# Nanobody substitutions against a Brevundimonas PilZ domain-containing protein

A loop leucine stood out at the modelled binding site of the Brevundimonas PilZ domain-containing protein, with several nanobody side chains gathered around it. All structures here were computed, and every statement about binding came from a prediction of the interface, not from a measurement.

Target sequence: MSAAEDPPPDPRRRPRPRVAVSGQIVHGLHREVLDVVVRNLTGGGAKVRLLAPNRMQVTGPIVLRLPSGDHRGVVAWQSGHEVGVKFDPPQG

Starting nanobody: EVQLVESGGRLVRTGGSLRLSCAASGDTSSIYNIGWFRQAPGKEREVVAEINVASGSTWHADFVKGRFTISRDNAKNTVYLQMNSLKPEDTAVYYCAALARISRPPYKFHWGQGTQVTVSS

In silico complex, binder last:
């Protein structure tokens, strides 16, 4: 490997359906923080993968914390480590 | 609506044991999480222990680890807090709390009335 050259600028800056963005779910009475990877993010919800042990189950109200901001919502479904979140409707 | 009624708080000696009960009634199928908080005089209310209803998983605050155990009897809609090796610093009003689904807003915290626990030397 010769002296390192700067890589060319990445021409692709667009999000893809499988966005690998690190984030956190905050849930429960004690506000447990679970590390996640966001798989899909829309205005109404998200699909995330928990980095926690298999037996971890998340239900009910949560806050999805992302570098771009927080999203309040509820768990809509869970399948193994994959969790679907439906965001709260905007409050008037 | 969910209602929570605590019982079992009393005066006990240091090193003693006590079990608190929280009877849940009303729309109990709407409960996501249920657990115990406490508030000592002049302090902020703090979470002690919690059960996730769907998974049955439990959590305990570090300051009670190994001494307190939360449990739930699904058939009776009752949550317990078994408190062992009690210390004077455990003196507080203990509250049962639940996070439950409602229509608007989508979820709400529900609180019991509290039960006084006093640990003497």
């Amino acid at each position: 490997m010769s002296a390192a050259e700067d890589p060319p600028p990445d021409p692709r800056r667009r999000p893809r359906p499988r966005v690998a963005v690190s984030g956190q779910i905050v849930h429960g009475l004690h506000r447990e923080v679970l590390d996640v990877v966001v798989r899909n993010l829309t205005g109404g919800g998200a699909k995330v993968r928990l980095l926690a042990p298999n037996r971890m189950q998340v239900t009910g109200p949560i806050v999805l914390r992302l570098p771009s901001g927080d999203h309040r919502g509820v768990v809509a479904w869970q399948s193994g480590h994959e969790v679907g979140v439906k965001f709260d409707p905007p409050q008037g | 609506e969910v209602q929570l009624v605590e019982s079992g708080g009393r005066l006990v000696r240091t090193g003693g044991s006590l079990r608190l009960s929280c009877a849940a009634s009303g729309d109990t199928s709407s409960i996501y999480n249920i657990g115990w908080f406490r508030q000592a005089p002049g302090k902020e209310r703090e979470v002690v222990a919690e059960i996730n209803v769907a998974s049955g998983s439990t959590w305990h605050a570090d300051f009670v680890k190994g001494r307190f155990t939360i449990s739930r009897d699904n058939a009776k809609n009752t949550v317990y807090l078994q408190m062992n090796s009690l210390k004077p610093e455990d003196t507080a009003v203990y509250y049962c709390a639940a996070l439950a689904r409602i229509s608007r807003p989508p979820y709400k915290f529900h609180w019991g009335q509290g039960t006084q626990v006093t640990v003497s030397s």

Residues were numbered sequentially along each chain, not by an antibody scheme. At the start, that leucine, target Leu29, lay against binder Asn33, Phe37, Glu50 and Phe109, while target His30 met binder Val47, Glu50 and Trp59. The site also took in target Gly28, Gln57, Thr59, Gly60, Pro61 and Asp88. Each round made one binder substitution in the baseline, the best design up to that point.

## Round 1: Phe109Ile

With Phe109Ile, the binder ended up with better predicted binding, and this variant became the baseline. Both side chains at this CDR3 position packed against target Leu29, but binder Leu99 now reached that leucine too. The smaller isoleucine may have let the hydrophobic side chains settle more closely around it.

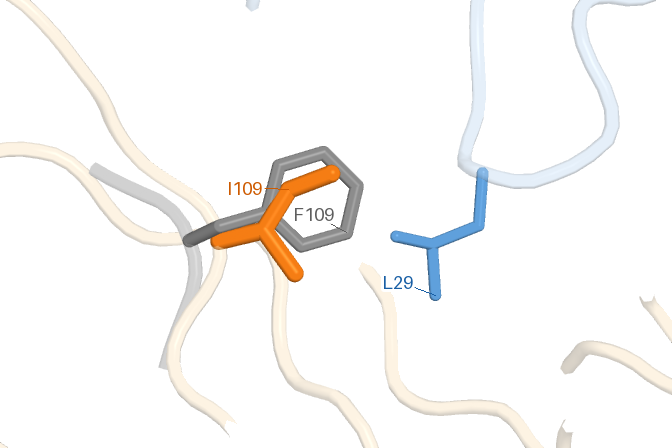
Phe109Ile beside target Leu29, with the old side chain in gray, the new one in orange and the target in blue. Here and below, any dashes link polar atoms that lie close in one sampled model; only those that persist from model to model count as bonds in the text.

## Round 2: Tyr107Ile

Versus the baseline, Tyr107Ile was predicted to bind far worse and was discarded. The CDR3 tyrosine had rested on target Pro61 and Val74 and hydrogen-bonded to target Asp88. Isoleucine, shorter and without a hydroxyl, kept only Pro61. The pose also shifted, breaking the hydrogen bond from binder Asn52 to target Thr59 and parting binder Pro106 from target Asp88.

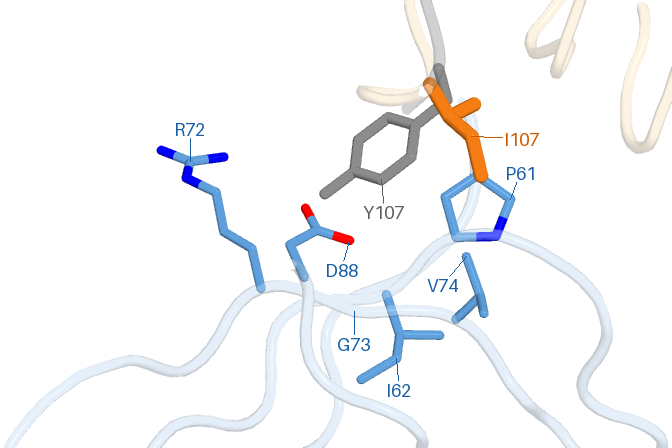
Tyr107Ile with target residues including Pro61, Val74 and Asp88.

## Round 3: Pro105Gly

Here Pro105Gly lowered predicted binding, so the proline stayed. Neither residue at this CDR3 position touched the target consistently, yet the neighbouring binder Pro106 lost its contact with target Asp88. Proline restricts the backbone whereas glycine frees it, which suggested that the loop had loosened.

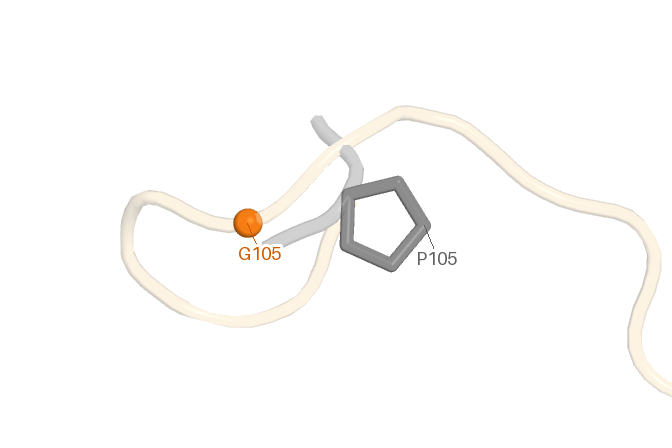
Pro105Gly, with no target residue near enough to be drawn.

## Round 4: Ala97Ile

The Ala97Ile variant's computed affinity sank far below the baseline's, and the variant was dropped. Alanine, at the base of CDR3, had only grazed target Leu29. With isoleucine the binder could not be placed reliably, so there were no new contacts to interpret, although crowding was a plausible cause.

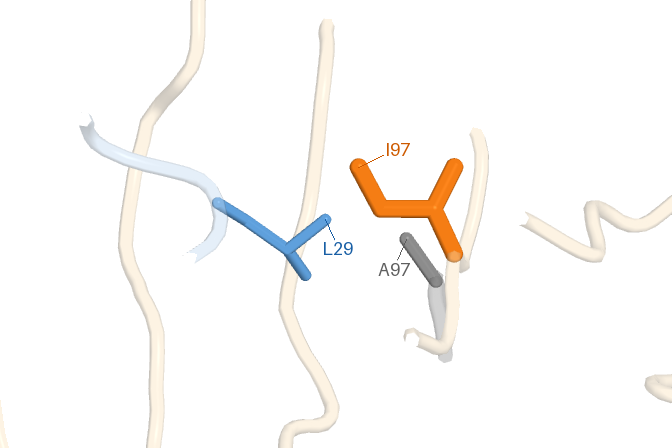
Ala97Ile beside target Leu29.

## Round 5: Tyr107Lys

What Tyr107Lys did was reduce predicted binding, leaving the baseline in place. Lysine kept the contact with target Pro61 but lost the tyrosine's packing on target Val74 and hydrogen bond to target Asp88. It also brought a positive charge near target Arg31, a possible source of repulsion. New contacts from binder Ala97 to target Leu29 and from binder Arg101 to target Val74 did not compensate.

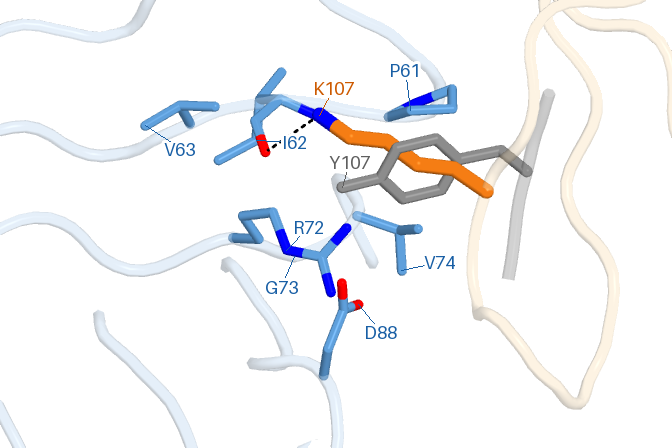
Tyr107Lys with target residues including Pro61, Arg72, Val74 and Asp88.

## Round 6: Gly35Leu

Carrying Gly35Leu, the binder was severely impaired in predicted binding, and the glycine was retained. This CDR1 residue had just brushed target Leu29, and the leucine variant had no dependable binding pose. Because glycine has no side chain, it may have left space that the target's leucine needed.

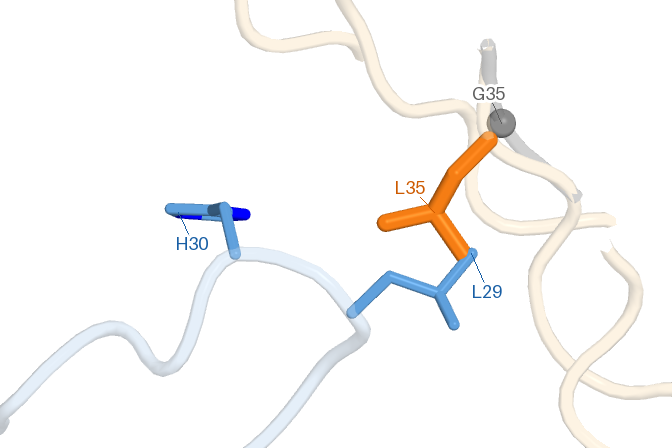
Gly35Leu laid onto the earlier design's pose, with target Leu29 and His30.

## Round 7: Asn52His

As for Asn52His, the binder ended up binding better in the prediction, and the substitution was carried forward. Histidine at this CDR2 position preserved the hydrogen bond to target Thr59 and added packing against target Gln57. Binder Tyr107 also gained packing against target Asp88. The imidazole ring seemed to suit this polar spot by offering both a hydrogen-bonding nitrogen and a flat surface.

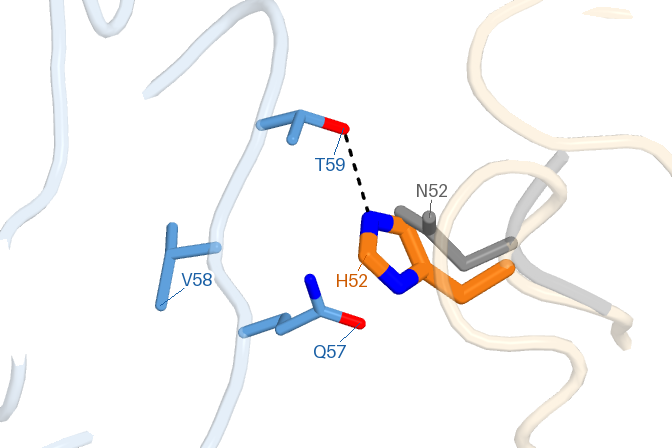
Asn52His with target Gln57, Val58 and Thr59.

## Round 8: Tyr107Thr

Against the new baseline, Tyr107Thr was predicted to bind worse and was not kept. Threonine touched only target Pro61, giving up target Val74 and Asp88, presumably because it was too short to span the tyrosine's patch. Binder His52 also lost its packing on target Gln57. The decline came despite gains elsewhere: binder Leu99 met target Gly28, and target Asp88 formed a salt bridge with binder Arg101 and a contact with binder Pro105.

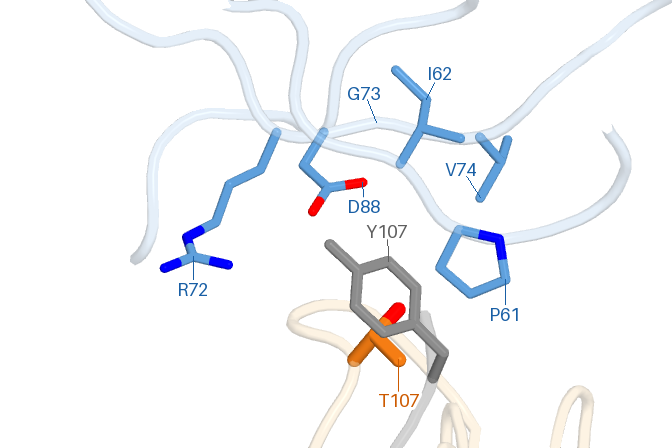
Tyr107Thr with target residues including Pro61, Val74 and Asp88.

## Round 9: Tyr107Lys

Here Tyr107Lys, now alongside binder His52, again lowered predicted binding and was set aside. Lysine held none of the tyrosine's contacts with target Pro61, Val74 and Asp88 and found no stable partner, although binder Leu99 gained target Gly28. Loss of the ring's packing, common to both lysine rounds, seemed a more general explanation than charge repulsion.

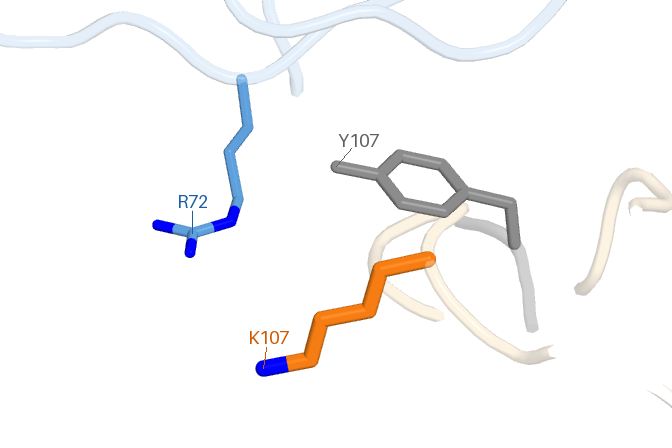
Tyr107Lys with target Arg72, the old binder laid onto the new pose.

## Round 10: Pro105Gly

The Pro105Gly variant's expected affinity fell far below that of the His52-containing baseline, which was kept. Again, neither proline nor glycine made a lasting target contact, but this time binder Tyr107 lost its hydrogen bond to target Asp88. In both backgrounds a nearby residue suffered, consistent with the proline shaping CDR3.

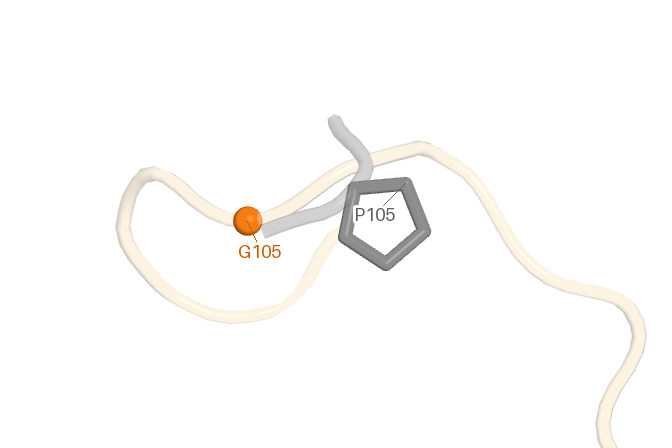
Pro105Gly, the old binder laid onto the new pose, with no target residue close enough to be drawn.

## Round 11: Gly35Val

In essence, Gly35Val sharply reduced predicted binding, and it was rejected. Where glycine had lightly touched target Leu29, valine left the binder without a reliable placement, as leucine had. Even this smaller branched side chain was apparently too large for the space.

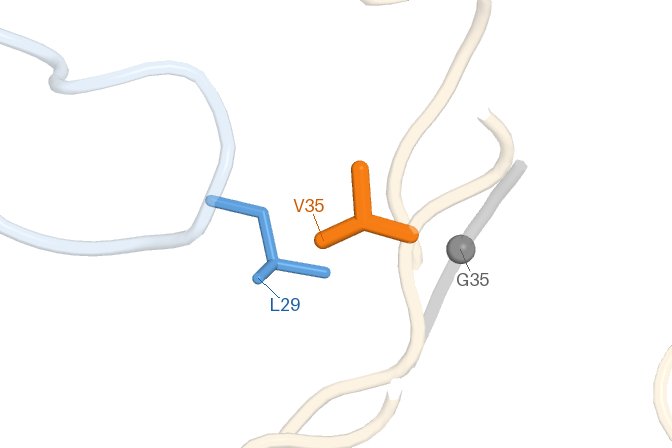
Gly35Val laid onto the earlier design's pose, with target Leu29.

## Round 12: Trp59Asp

Carrying Trp59Asp, the binder was greatly impaired in modelled binding, so the baseline stood. The CDR2 tryptophan had lain against target His30, whereas the aspartate variant yielded no trustworthy pose. A small, charged carboxylate probably could not replace the broad aromatic surface on which the target's histidine had rested.

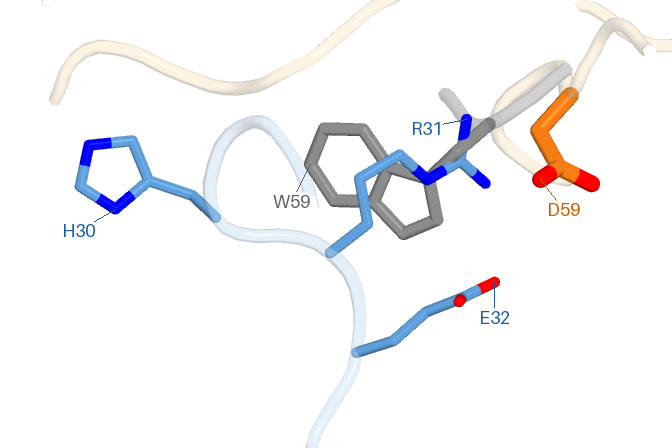
Trp59Asp with target His30, Arg31 and Glu32.

## Round 13: Tyr32Asn

With Tyr32Asn, the binder ended up with far better predicted binding and became the baseline. The CDR1 tyrosine had lain across target Thr59, Gly60 and Pro61. Asparagine concentrated on Thr59, packing against it and hydrogen-bonding to both its backbone and its side chain. Binder Tyr107 gained target Gly60 but lost its hydrogen bond and packing with target Asp88, and binder Leu99 lost target Leu29. The well-matched polar contacts appeared to outweigh these losses.

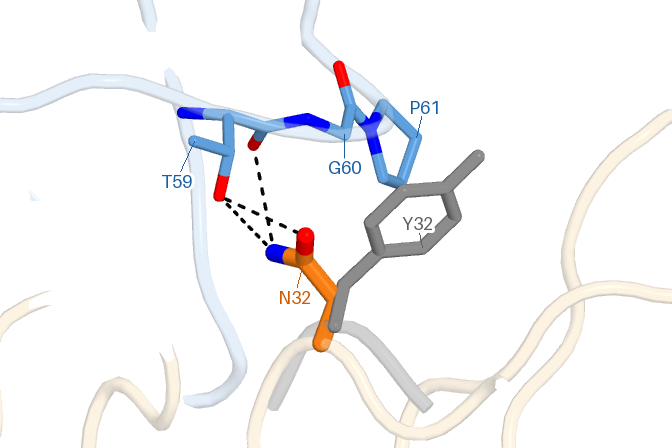
Tyr32Asn with target Thr59, Gly60 and Pro61.

## Round 14: Leu99Ile

Compared with the baseline, Leu99Ile was computed to bind far worse and was discarded. The CDR3 leucine had contacted target Pro61, and isoleucine added target Gly28 and Leu29. Binder His52 and Ala54 gained packing on target Thr59, as did binder Pro105 on target Asp88, while binder Tyr107 lost target Gly60. These changes, mostly gains, did not explain so large a decline.

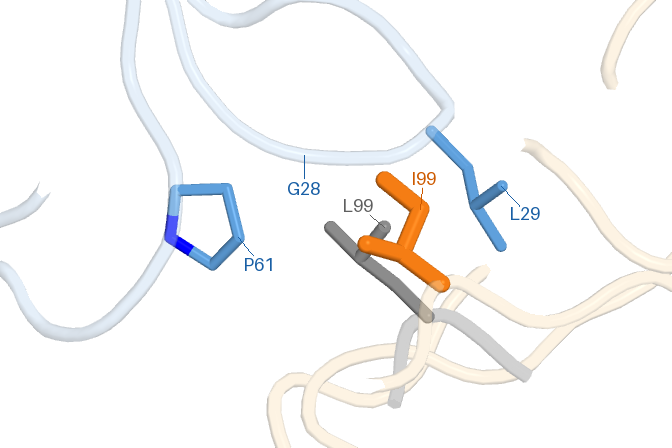
Leu99Ile with target Gly28, Leu29 and Pro61.

## Round 15: Asn32Leu

Here Asn32Leu lowered predicted binding steeply, and asparagine was retained. Leucine, similar in size but nonpolar, lost the hydrogen bonds to target Thr59 and merely skimmed target Gly60 and Pro61. Binder His52 also lost its hydrogen bond to Thr59 and binder Tyr107 left Gly60, though binder Leu99 regained target Leu29. The comparison suggested that asparagine's advantage lay in its amide, not simply in being smaller than tyrosine.

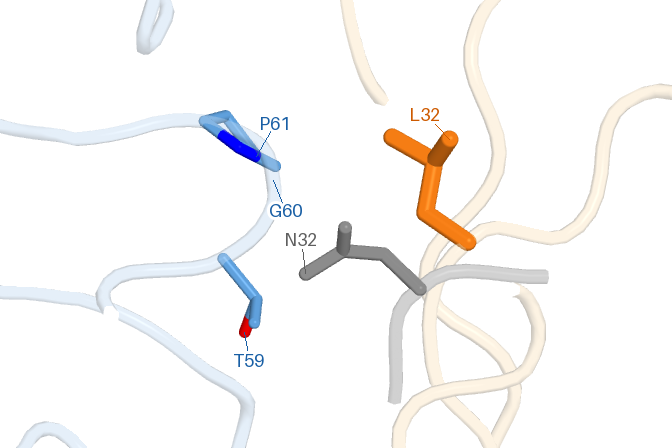
Asn32Leu with target Thr59, Gly60 and Pro61.

## Round 16: His52Gln

The His52Gln variant's predicted affinity dropped below the baseline's, so histidine stayed. Glutamine still hydrogen-bonded to target Thr59 but traded packing on target Gln57 for a hydrogen bond to that residue's backbone. Binder Leu99 gained target Leu29, and binder Tyr107 lost target Gly60. Since asparagine, glutamine and histidine all bonded to Thr59, ring packing was the likelier source of histidine's advantage.

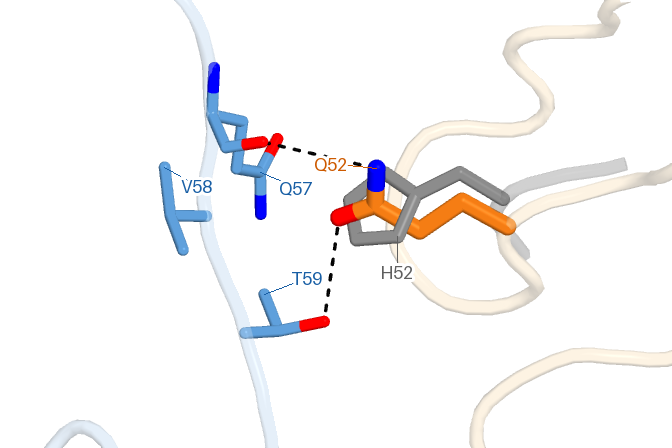
His52Gln with target Gln57, Val58 and Thr59.

## The resulting design

The best design combined Phe109Ile, Asn52His and Tyr32Asn. It was predicted to bind far better than the starting nanobody, and its interface was modelled with confidence.

Final nanobody: EVQLVESGGRLVRTGGSLRLSCAASGDTSSINNIGWFRQAPGKEREVVAEIHVASGSTWHADFVKGRFTISRDNAKNTVYLQMNSLKPEDTAVYYCAALARISRPPYKIHWGQGTQVTVSS

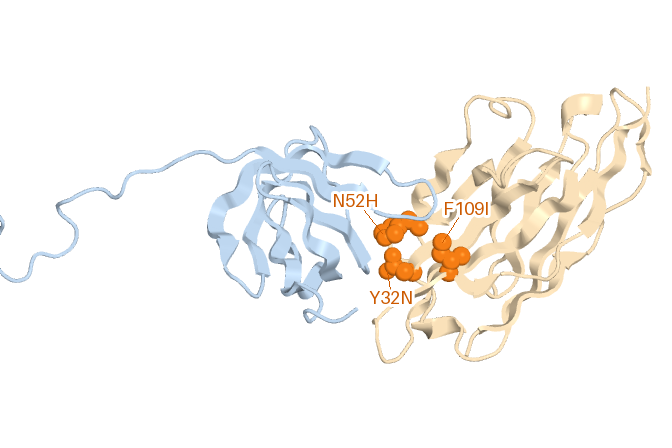
The whole final complex, with the target in pale blue, the binder in pale orange and the side chains that differ from the start as orange spheres.

## What the predictions favored

Around target Leu29, the predictions favored a hydrophobic lining with room left inside. Binder Asn33, Phe37 and Ile109 contacted the leucine, with isoleucine preferred to phenylalanine at position 109, while Gly35 and Ala97 did best left small. Next to them, target His30 rested on binder Val47 and the aromatic Trp59. Binder Glu50 hydrogen-bonded to that histidine and to the target loop's backbone, although it was never varied, nor were Asn33, Phe37 and Val47.

At target Thr59, the predictions favored polar partners: a short amide at binder position 32 and a histidine at 52 that also packed on target Gln57. At target Pro61, they favored binder Leu99 and Tyr107, the latter extending to target Gly60 and Val74 and perhaps positioned by binder Pro105. The best design did without contact to target Asp88.

The binder changes to avoid, by these predictions, were added bulk at 35 or 97, aspartate at 59, leucine at 32, glutamine at 52, isoleucine at 99, glycine at 105, and isoleucine, threonine or lysine at 107. Extra contacts alone did not ensure better predicted binding, which seemed to depend more on matching each side chain's shape and polarity to the patch it faced.